User: The target is nitrogen fixation protein NifD from Nitrospirota, possibly just one domain of it, and the binder is a nanobody.

Target sequence: MKMIQAVIRTERFKTVEEALDKSGYSSLTTTMVMGRGHQKGLQVGSTHYTTLPKQMVWVVVEDDQVEKAVDIIATAAETGNIGDGKIFVLNVADVIRIRTRERGASAI

Starting nanobody: QVQLVESGGGLVQVGGSLRLSCVVSGSVSSLILIGWYRQAPGKRREMVADIVTADNINYAGSVKGRFTISRDNAKKTSYLQMNNVKPEDTGVYYCRLLYDSVYWGQGTQVTVSS

Predicted complex (target, then binder):
């Protein structure tokens, strides 16, 4: 099992959500986060780095679904410009449904 | 089954214009995202332009002001109007659809001659 953790533009979240739902990945978790922007080409001394709002989206998938899910999220989130964000693919050792204590794939 | 067919490619002179079309066929009730990518020889496929629901249109910086993307929902067709073309616009242009998966067309060749 893998967790697909995407940090994307806030304005692209609705598109990502719709695409994941249409594709059968309707179980997702999301939160707004503040990411540090890095200003390059400092002219005078240090430049204050401000955090920028980004949307973080999580979905857990089986290993054979990772490439499809990544492709869907990347397609929905990209604008072709700097700041489109990143997708992290994390190993998930186990998933446990709190209500039933089911484990693994059946608990996703 | 969903299919995308690009057309309108060919030879065009530097500074000239060309219009590409992409027709979507199959059972598609809505277009979440439709757009264009291109791939030059020896380079990665790159985004050119897309339309995300309603009137949210995005362009790559390299084509902004020169290319115009549009769509006709009744015909399930996207157009890419390429104006003031440059040699770096040469490549295979692919239509891309996001619906219940990501779909690609087979591409149409655009060659800009000096």
């Amino acid at each position: 099992m893998k967790m697909i953790q995407a940090v994307i533009r806030t304005e692209r979240f609705k598109t990502v959500e719709e695409a994941l739902d249409k594709s059968g990945y309707s179980s997702l978790t999301t939160t707004m986060v503040m990411g540090r922007g890095h200003q390059k080409g400092l002219q005078v001394g240090s430049t204050h780095y401000t955090t920028l709002p980004k949307q973080m989206v999580w979905v857990v998938v089986e290993d054979d679904q990772v490439e499809k899910a990544v492709d869907i999220i990347a397609t929905a989130a990209e604008t072709g410009n700097i700041g489109d964000g990143k997708i992290f693919v994390l190993n998930v050792a186990d998933v446990i449904r709190i209500r039933t204590r089911e484990r693994g794939a059946s608990a996703i | 089954q969903v299919q995308l067919v690009e057309s309108g490619g060919g030879l065009v002179q530097v500074g000239g214009s060309l219009r590409l079309s992409c027709v979507v066929s199959g059972s598609v009730s809505s277009l979440i995202l439709i757009g264009w990518y291109r791939q030059a020889p020896g380079k990665r496929r790159e985004m050119v332009a897309d339309i995300v629901t309603a009137d949210n249109i995005n362009y790559a910086g390299s084509v902004k002001g020169r290319f115009t993307i549009s769509r006709d929902n009744a015909k399930k067709t996207s157009y890419l109007q390429m104006n003031n073309v440059k040699p770096e616009d040469t490549g295979v242009y692919y239509c891309r659809l996001l619906y219940d998966s990501v779909y690609w067309g087979q591409g149409t060749q655009v060659t800009v001659s000096s």

Where do they meet?

Reply: The site is mostly helical, taking in target R12 to S23 and K68 to A76, plus the loop E78 to G80. All three nanobody CDRs reach it, and framework Y37 and M47 touch that loop. Numbering is sequential along each chain. Every structure and binding effect here is computed rather than measured.

User: What do the binder substitutions L33I, S101G and V102T do?

Reply: Predicted binding is sharply reduced. In the parent, the best design so far, CDR1's L33 touches target T75, while CDR3's V102 rests against target D71, I72 and T75, and S101 is peripheral. Polar threonine may suit that surface poorly, but the variant cannot be placed reliably, and no substitution is isolated.

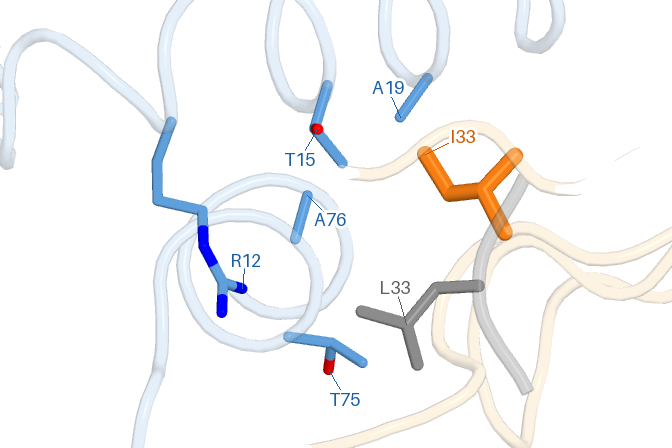
L33I near target T75 and A76, with the old side chain gray, the new one orange and target residues blue. In every panel, a dashed line is a polar contact in that particular model; the description keeps to bonds found in a majority of the models.

User: What about L33Y, L98E and S101D?

Reply: Predicted binding is much weaker, with no dependable model of the complex. CDR3's L98 normally nestles among target A19, I72, T75 and A76. A charge in that largely nonpolar patch is a plausible cause, though the other substitutions may contribute.

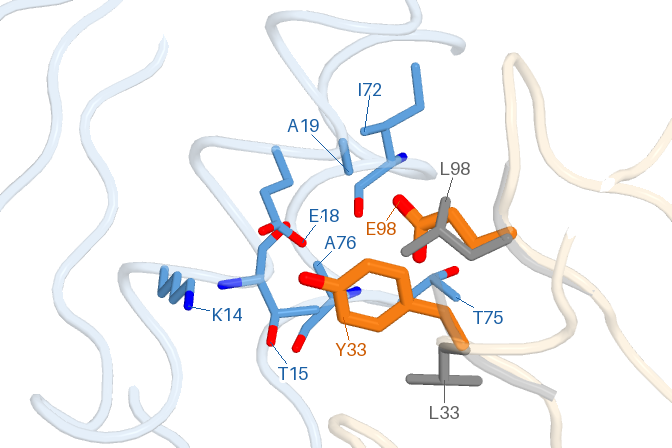
L98E and L33Y, overlaid on the parent's pose, near target A19, I72 and T75.

User: And D50L alone?

Reply: It is predicted to impair binding. CDR2's D50 forms a salt bridge with target R12, which leucine cannot do. The variant's placement is uncertain, but in this parent the loss may go uncompensated.

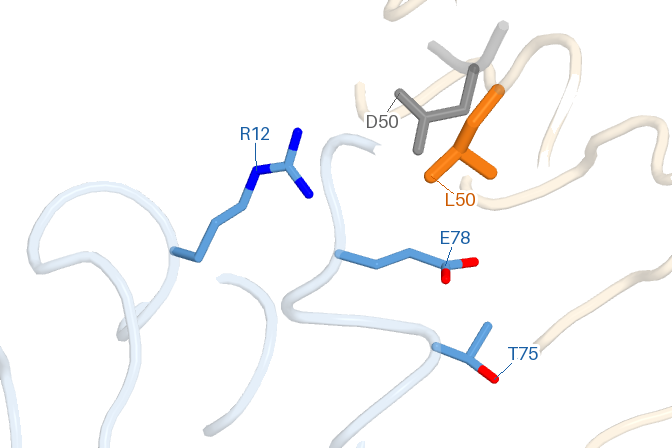
D50L with target R12, T75 and E78.

User: How does D100R fare?

Reply: It is computed to be highly unfavorable. CDR3's D100 lies against target K22 and makes a backbone hydrogen bond with target S23. A long, positive arginine might crowd or repel that lysine, although no trustworthy pose confirms this.

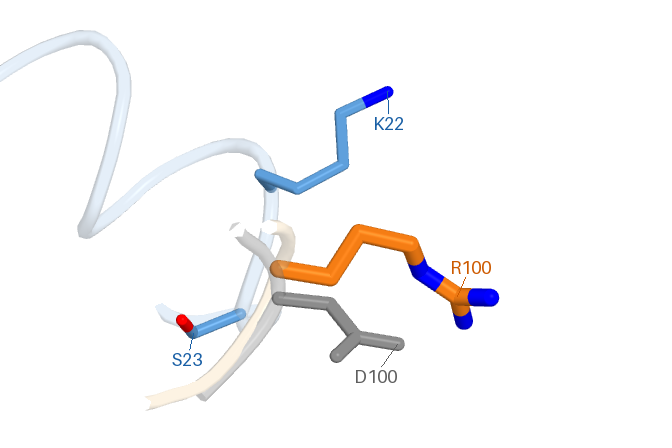
D100R, overlaid on the parent's pose, beside target K22 and S23.

User: What happens with N58G, R96Y and S101T?

Reply: Predicted binding is greatly reduced. The parent's N58 contacts target T79, and its R96 contacts target T75. Glycine removes a side chain and tyrosine a charge, but without a reliable pose the cause stays open.

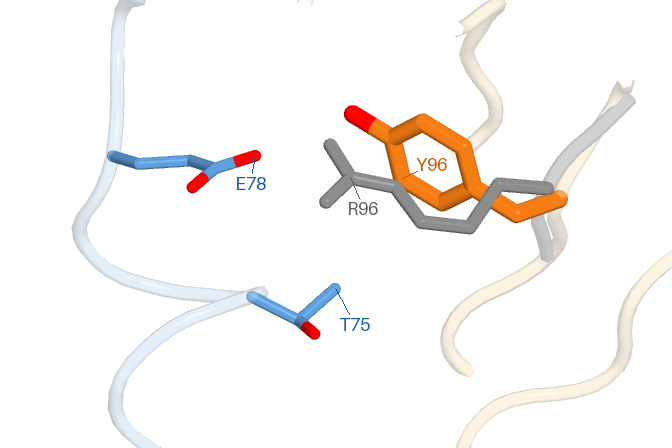
R96Y, overlaid on the parent's pose, near target T75 and E78.

User: What of T53S and N56T in CDR2?

Reply: Predicted binding is essentially unchanged, so the parent stays. The pose shifts, and T56 hydrogen-bonds to target K14, where N56 has no steady contact. Binder L33 gains target T15, E18 and A19, while I32 loses the latter two and Y37 loses its hydrogen bond to target E78. These changes seem to cancel.

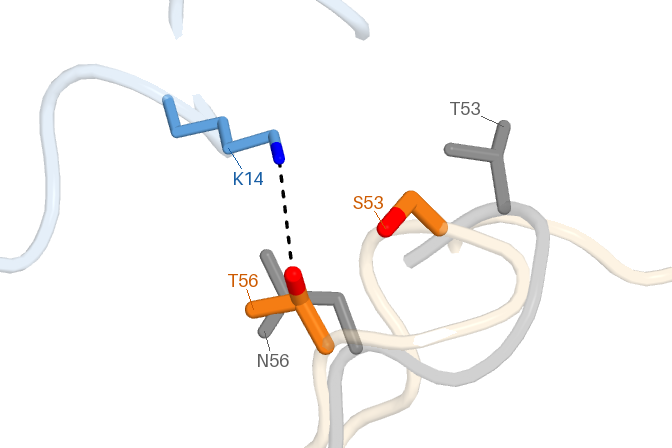
N56T and T53S near target K14, with the old binder overlaid on the new pose.

User: And I32M, L33G and D100T?

Reply: They are predicted to impair binding severely. CDR1's I32 ordinarily covers target E18, A19 and K22. Flexible methionine may fit less snugly, while glycine drops the side chain touching target T75 and threonine removes the charge beside target K22. The model is too uncertain to separate these effects.

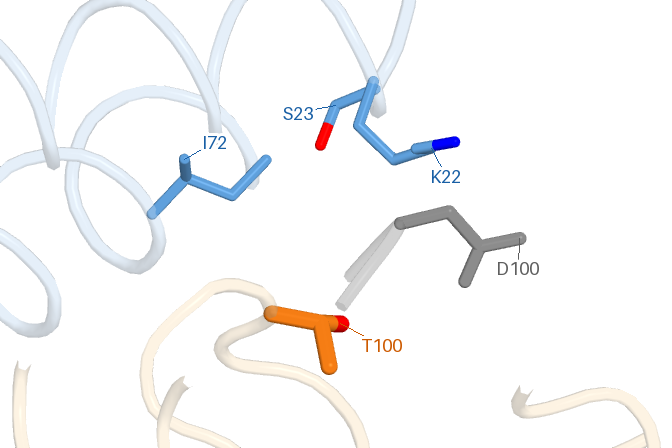
D100T, overlaid on the parent's pose, near target K22 and S23.

User: How about Y59G, Y99M and S101R?

Reply: Predicted binding is weaker, and the pose is unresolved. The parent's Y99 leans on target K22, while Y59 only grazes the target loop. Losing an aromatic ring against the lysine could matter, as could bringing arginine near target K68.

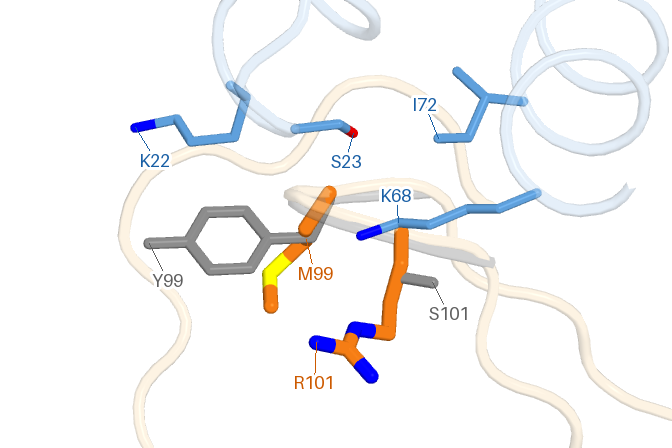
Y99M and S101R, overlaid on the parent's pose, near target K22, S23 and K68.

User: What comes of I32W, D50Y and R96F?

Reply: The set is computed to be very unfavorable. It puts large rings at three contact positions and removes the salt bridge to target R12. Crowding is possible, though no credible pose shows it.

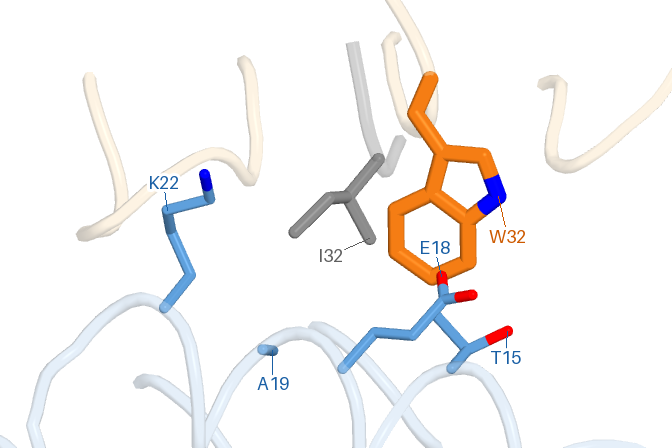
I32W, overlaid on the parent's pose, near target E18, A19 and K22.

User: And L33I, D50E and Y99R?

Reply: Predicted binding is far weaker. Glutamate keeps the charge facing target R12 but lengthens the side chain, and arginine replaces a ring with a positive charge beside target K22. Either could interfere, but the modelled complex is unreliable.

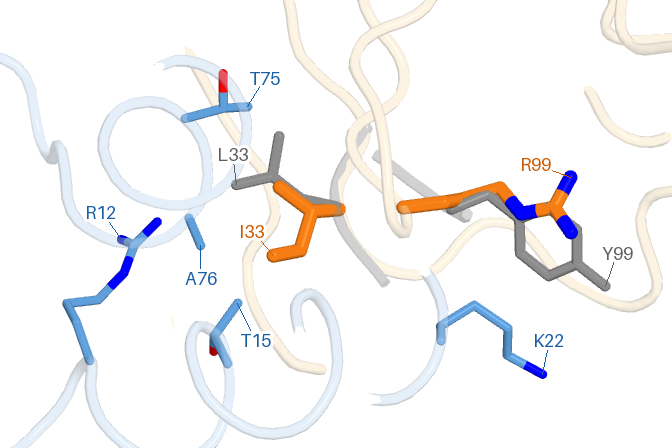
Y99R and L33I, overlaid on the parent's pose, near target K22 and T75.

User: What do S29G, R96S and V102I do?

Reply: Predicted binding is heavily reduced, leaving no clear pose. S29 only skims target K22, but R96 and V102 both touch target T75. Shrinking one and enlarging the other may spoil that fit.

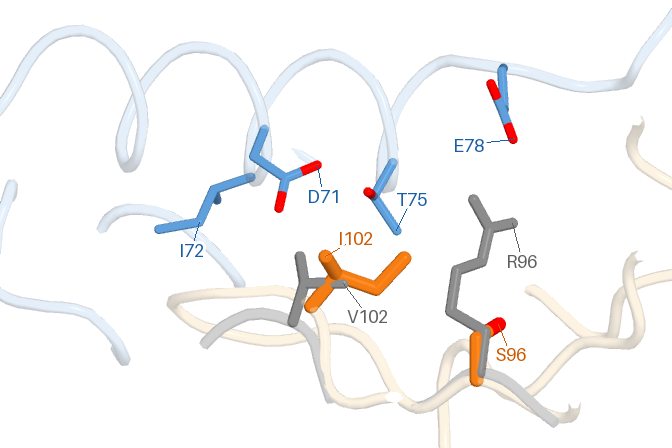
V102I and R96S, overlaid on the parent's pose, near target D71, I72 and T75.

User: What about D50N with R96Y?

Reply: Predicted binding is improved, and this becomes the parent. N50 trades the salt bridge with target R12 for a hydrogen bond to the backbone of target E78. Y96 keeps contact with target T75, and binder S30 gains a backbone hydrogen bond with target K22. R96Y also appears in an earlier unfavorable set, so its companions seem to matter.

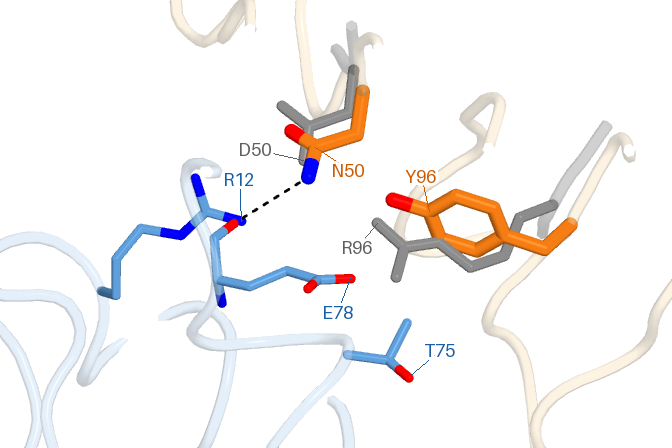
R96Y and D50N with target R12, T75 and E78.

User: From there, V52I, D100E and S101T?

Reply: These are predicted to impair binding greatly. The parent's V52 and S101 make only faint contacts, while D100 holds its backbone hydrogen bond with target S23. Each substitution adds one carbon, so space may be tight, but the variant has no convincing placement.

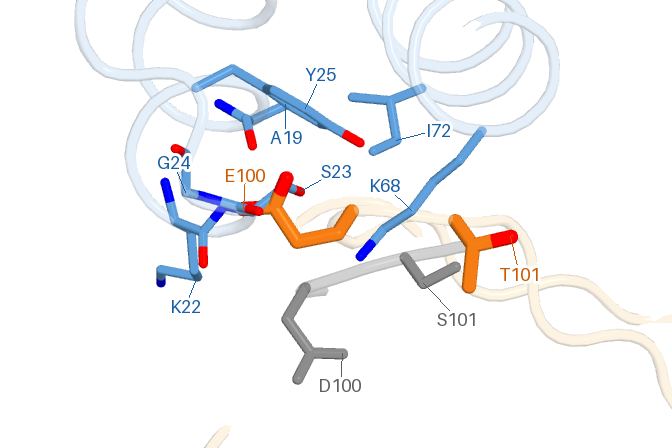
D100E and S101T, overlaid on the parent's pose, near target K22, S23 and K68.

User: And S30Y, A54D and Y96K?

Reply: Predicted binding is stronger, and all three carry forward. Y30 lies against target E18 and hydrogen-bonds to it, replacing S30's backbone bond with target K22. K96 keeps the contact with target T75, adding a hydrogen bond to it and a salt bridge to target E78. Like A54, D54 has no steady contact. Positions 30 and 96 are thus the likelier contributors, though neither is isolated.

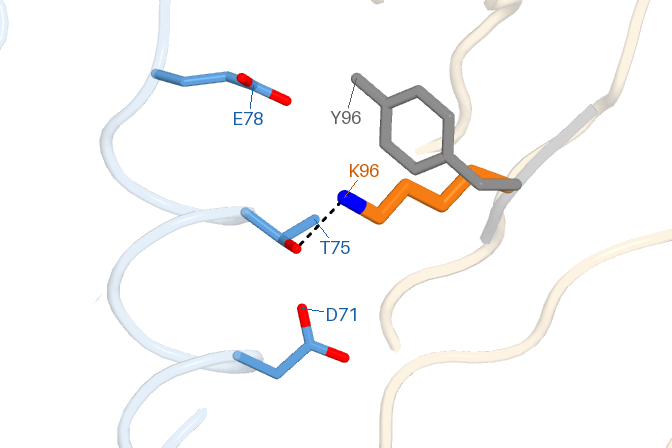
Y96K with target D71, T75 and E78.

User: What does N50L do here?

Reply: It is computed to be strongly unfavorable. In this parent, N50 hydrogen-bonds to target R12 and the backbone of target E78. Leucine can make neither bond, and perhaps nothing compensates, though its pose is uncertain.

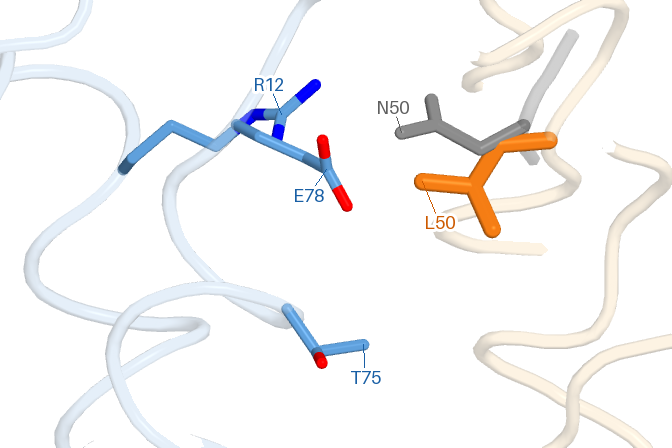
N50L with target R12, T75 and E78.

User: And D55G?

Reply: It is predicted to improve binding and joins the parent. Neither residue touches the target steadily, but binder T53 gains a hydrogen bond to target E18. Glycine may let CDR2 settle differently, or removing a negative charge may help indirectly.

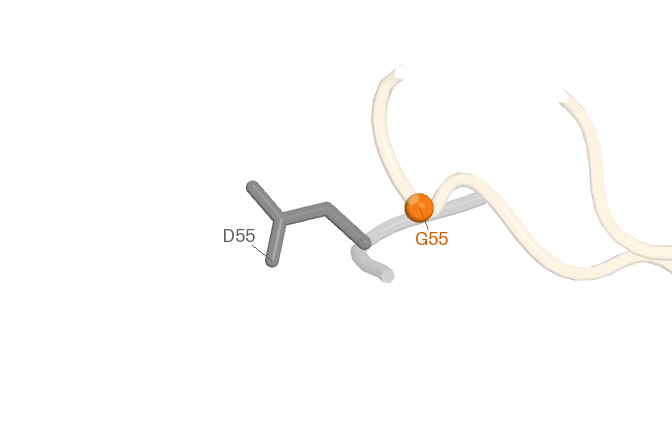
D55G, with no target residue close enough to draw.

User: What about N50L, T53S and N56T together?

Reply: Predicted binding is improved, so all three are kept. L50 gives up the hydrogen bond to target E78's backbone, and S53 the one to target E18. L50 and T56 just brush target R12, which now hydrogen-bonds to binder N58, while binder M47 loses contact with target T79. The new bond may compensate for leucine, but the contacts do not fully explain the gain.

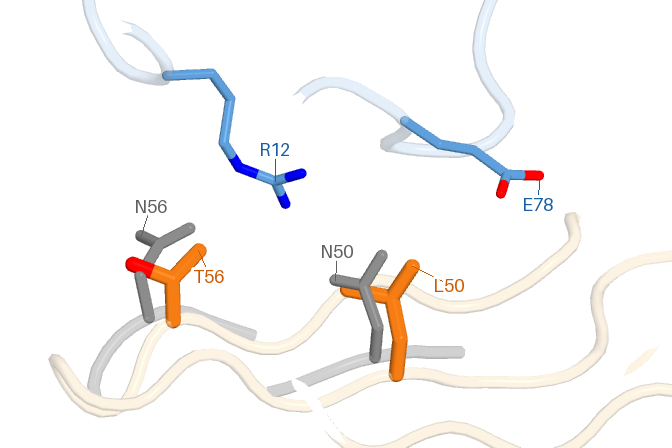
N50L and N56T with target R12 and E78.

User: Which design is best overall?

Reply: This latest parent, whose predicted binding is far stronger than at the start, with a confidently modelled interface. Its net substitutions are S30Y, D50L, T53S, A54D, D55G, N56T and R96K.

Final sequence: QVQLVESGGGLVQVGGSLRLSCVVSGSVSYLILIGWYRQAPGKRREMVALIVSDGTINYAGSVKGRFTISRDNAKKTSYLQMNNVKPEDTGVYYCKLLYDSVYWGQGTQVTVSS

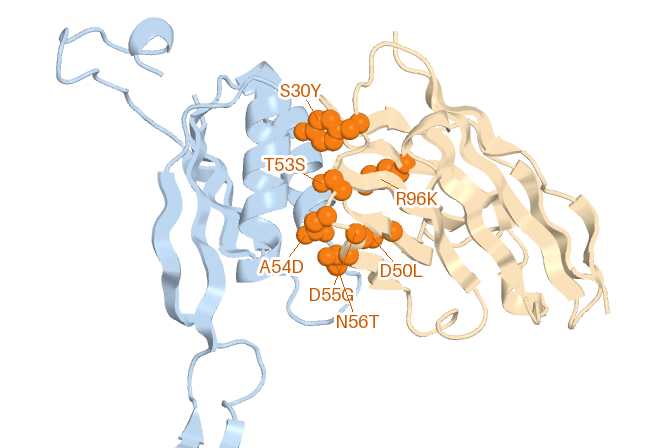
The whole final complex, with the target pale blue, the binder pale orange and side chains differing from the start as orange spheres.

User: So what does this target want from a binder?

Reply: The predictions favor nonpolar side chains on the helices: binder L98 among target A19, I72, T75 and A76, supported by I32, L33, V52 and V102. Binder Y99 and D100 offer a ring and a short acidic side chain to target K22. Around them, the favored hydrogen bonds run from binder Y30 to target E18, Y37 to target E78, K96 to target T75 and N58 to target R12.

The predictions argue against arginine at binder position 100 and, less certainly because these come in sets, against charge at 98, arginine at 99 or reshaping 32, 33 and 102. Position 50 depends on context: leucine is computed to be unfavorable alone in two parents, yet belongs to the best design, alongside S53, G55 and T56. The predictions therefore favor changing it only together with its CDR2 neighbors, while keeping a polar partner for target R12.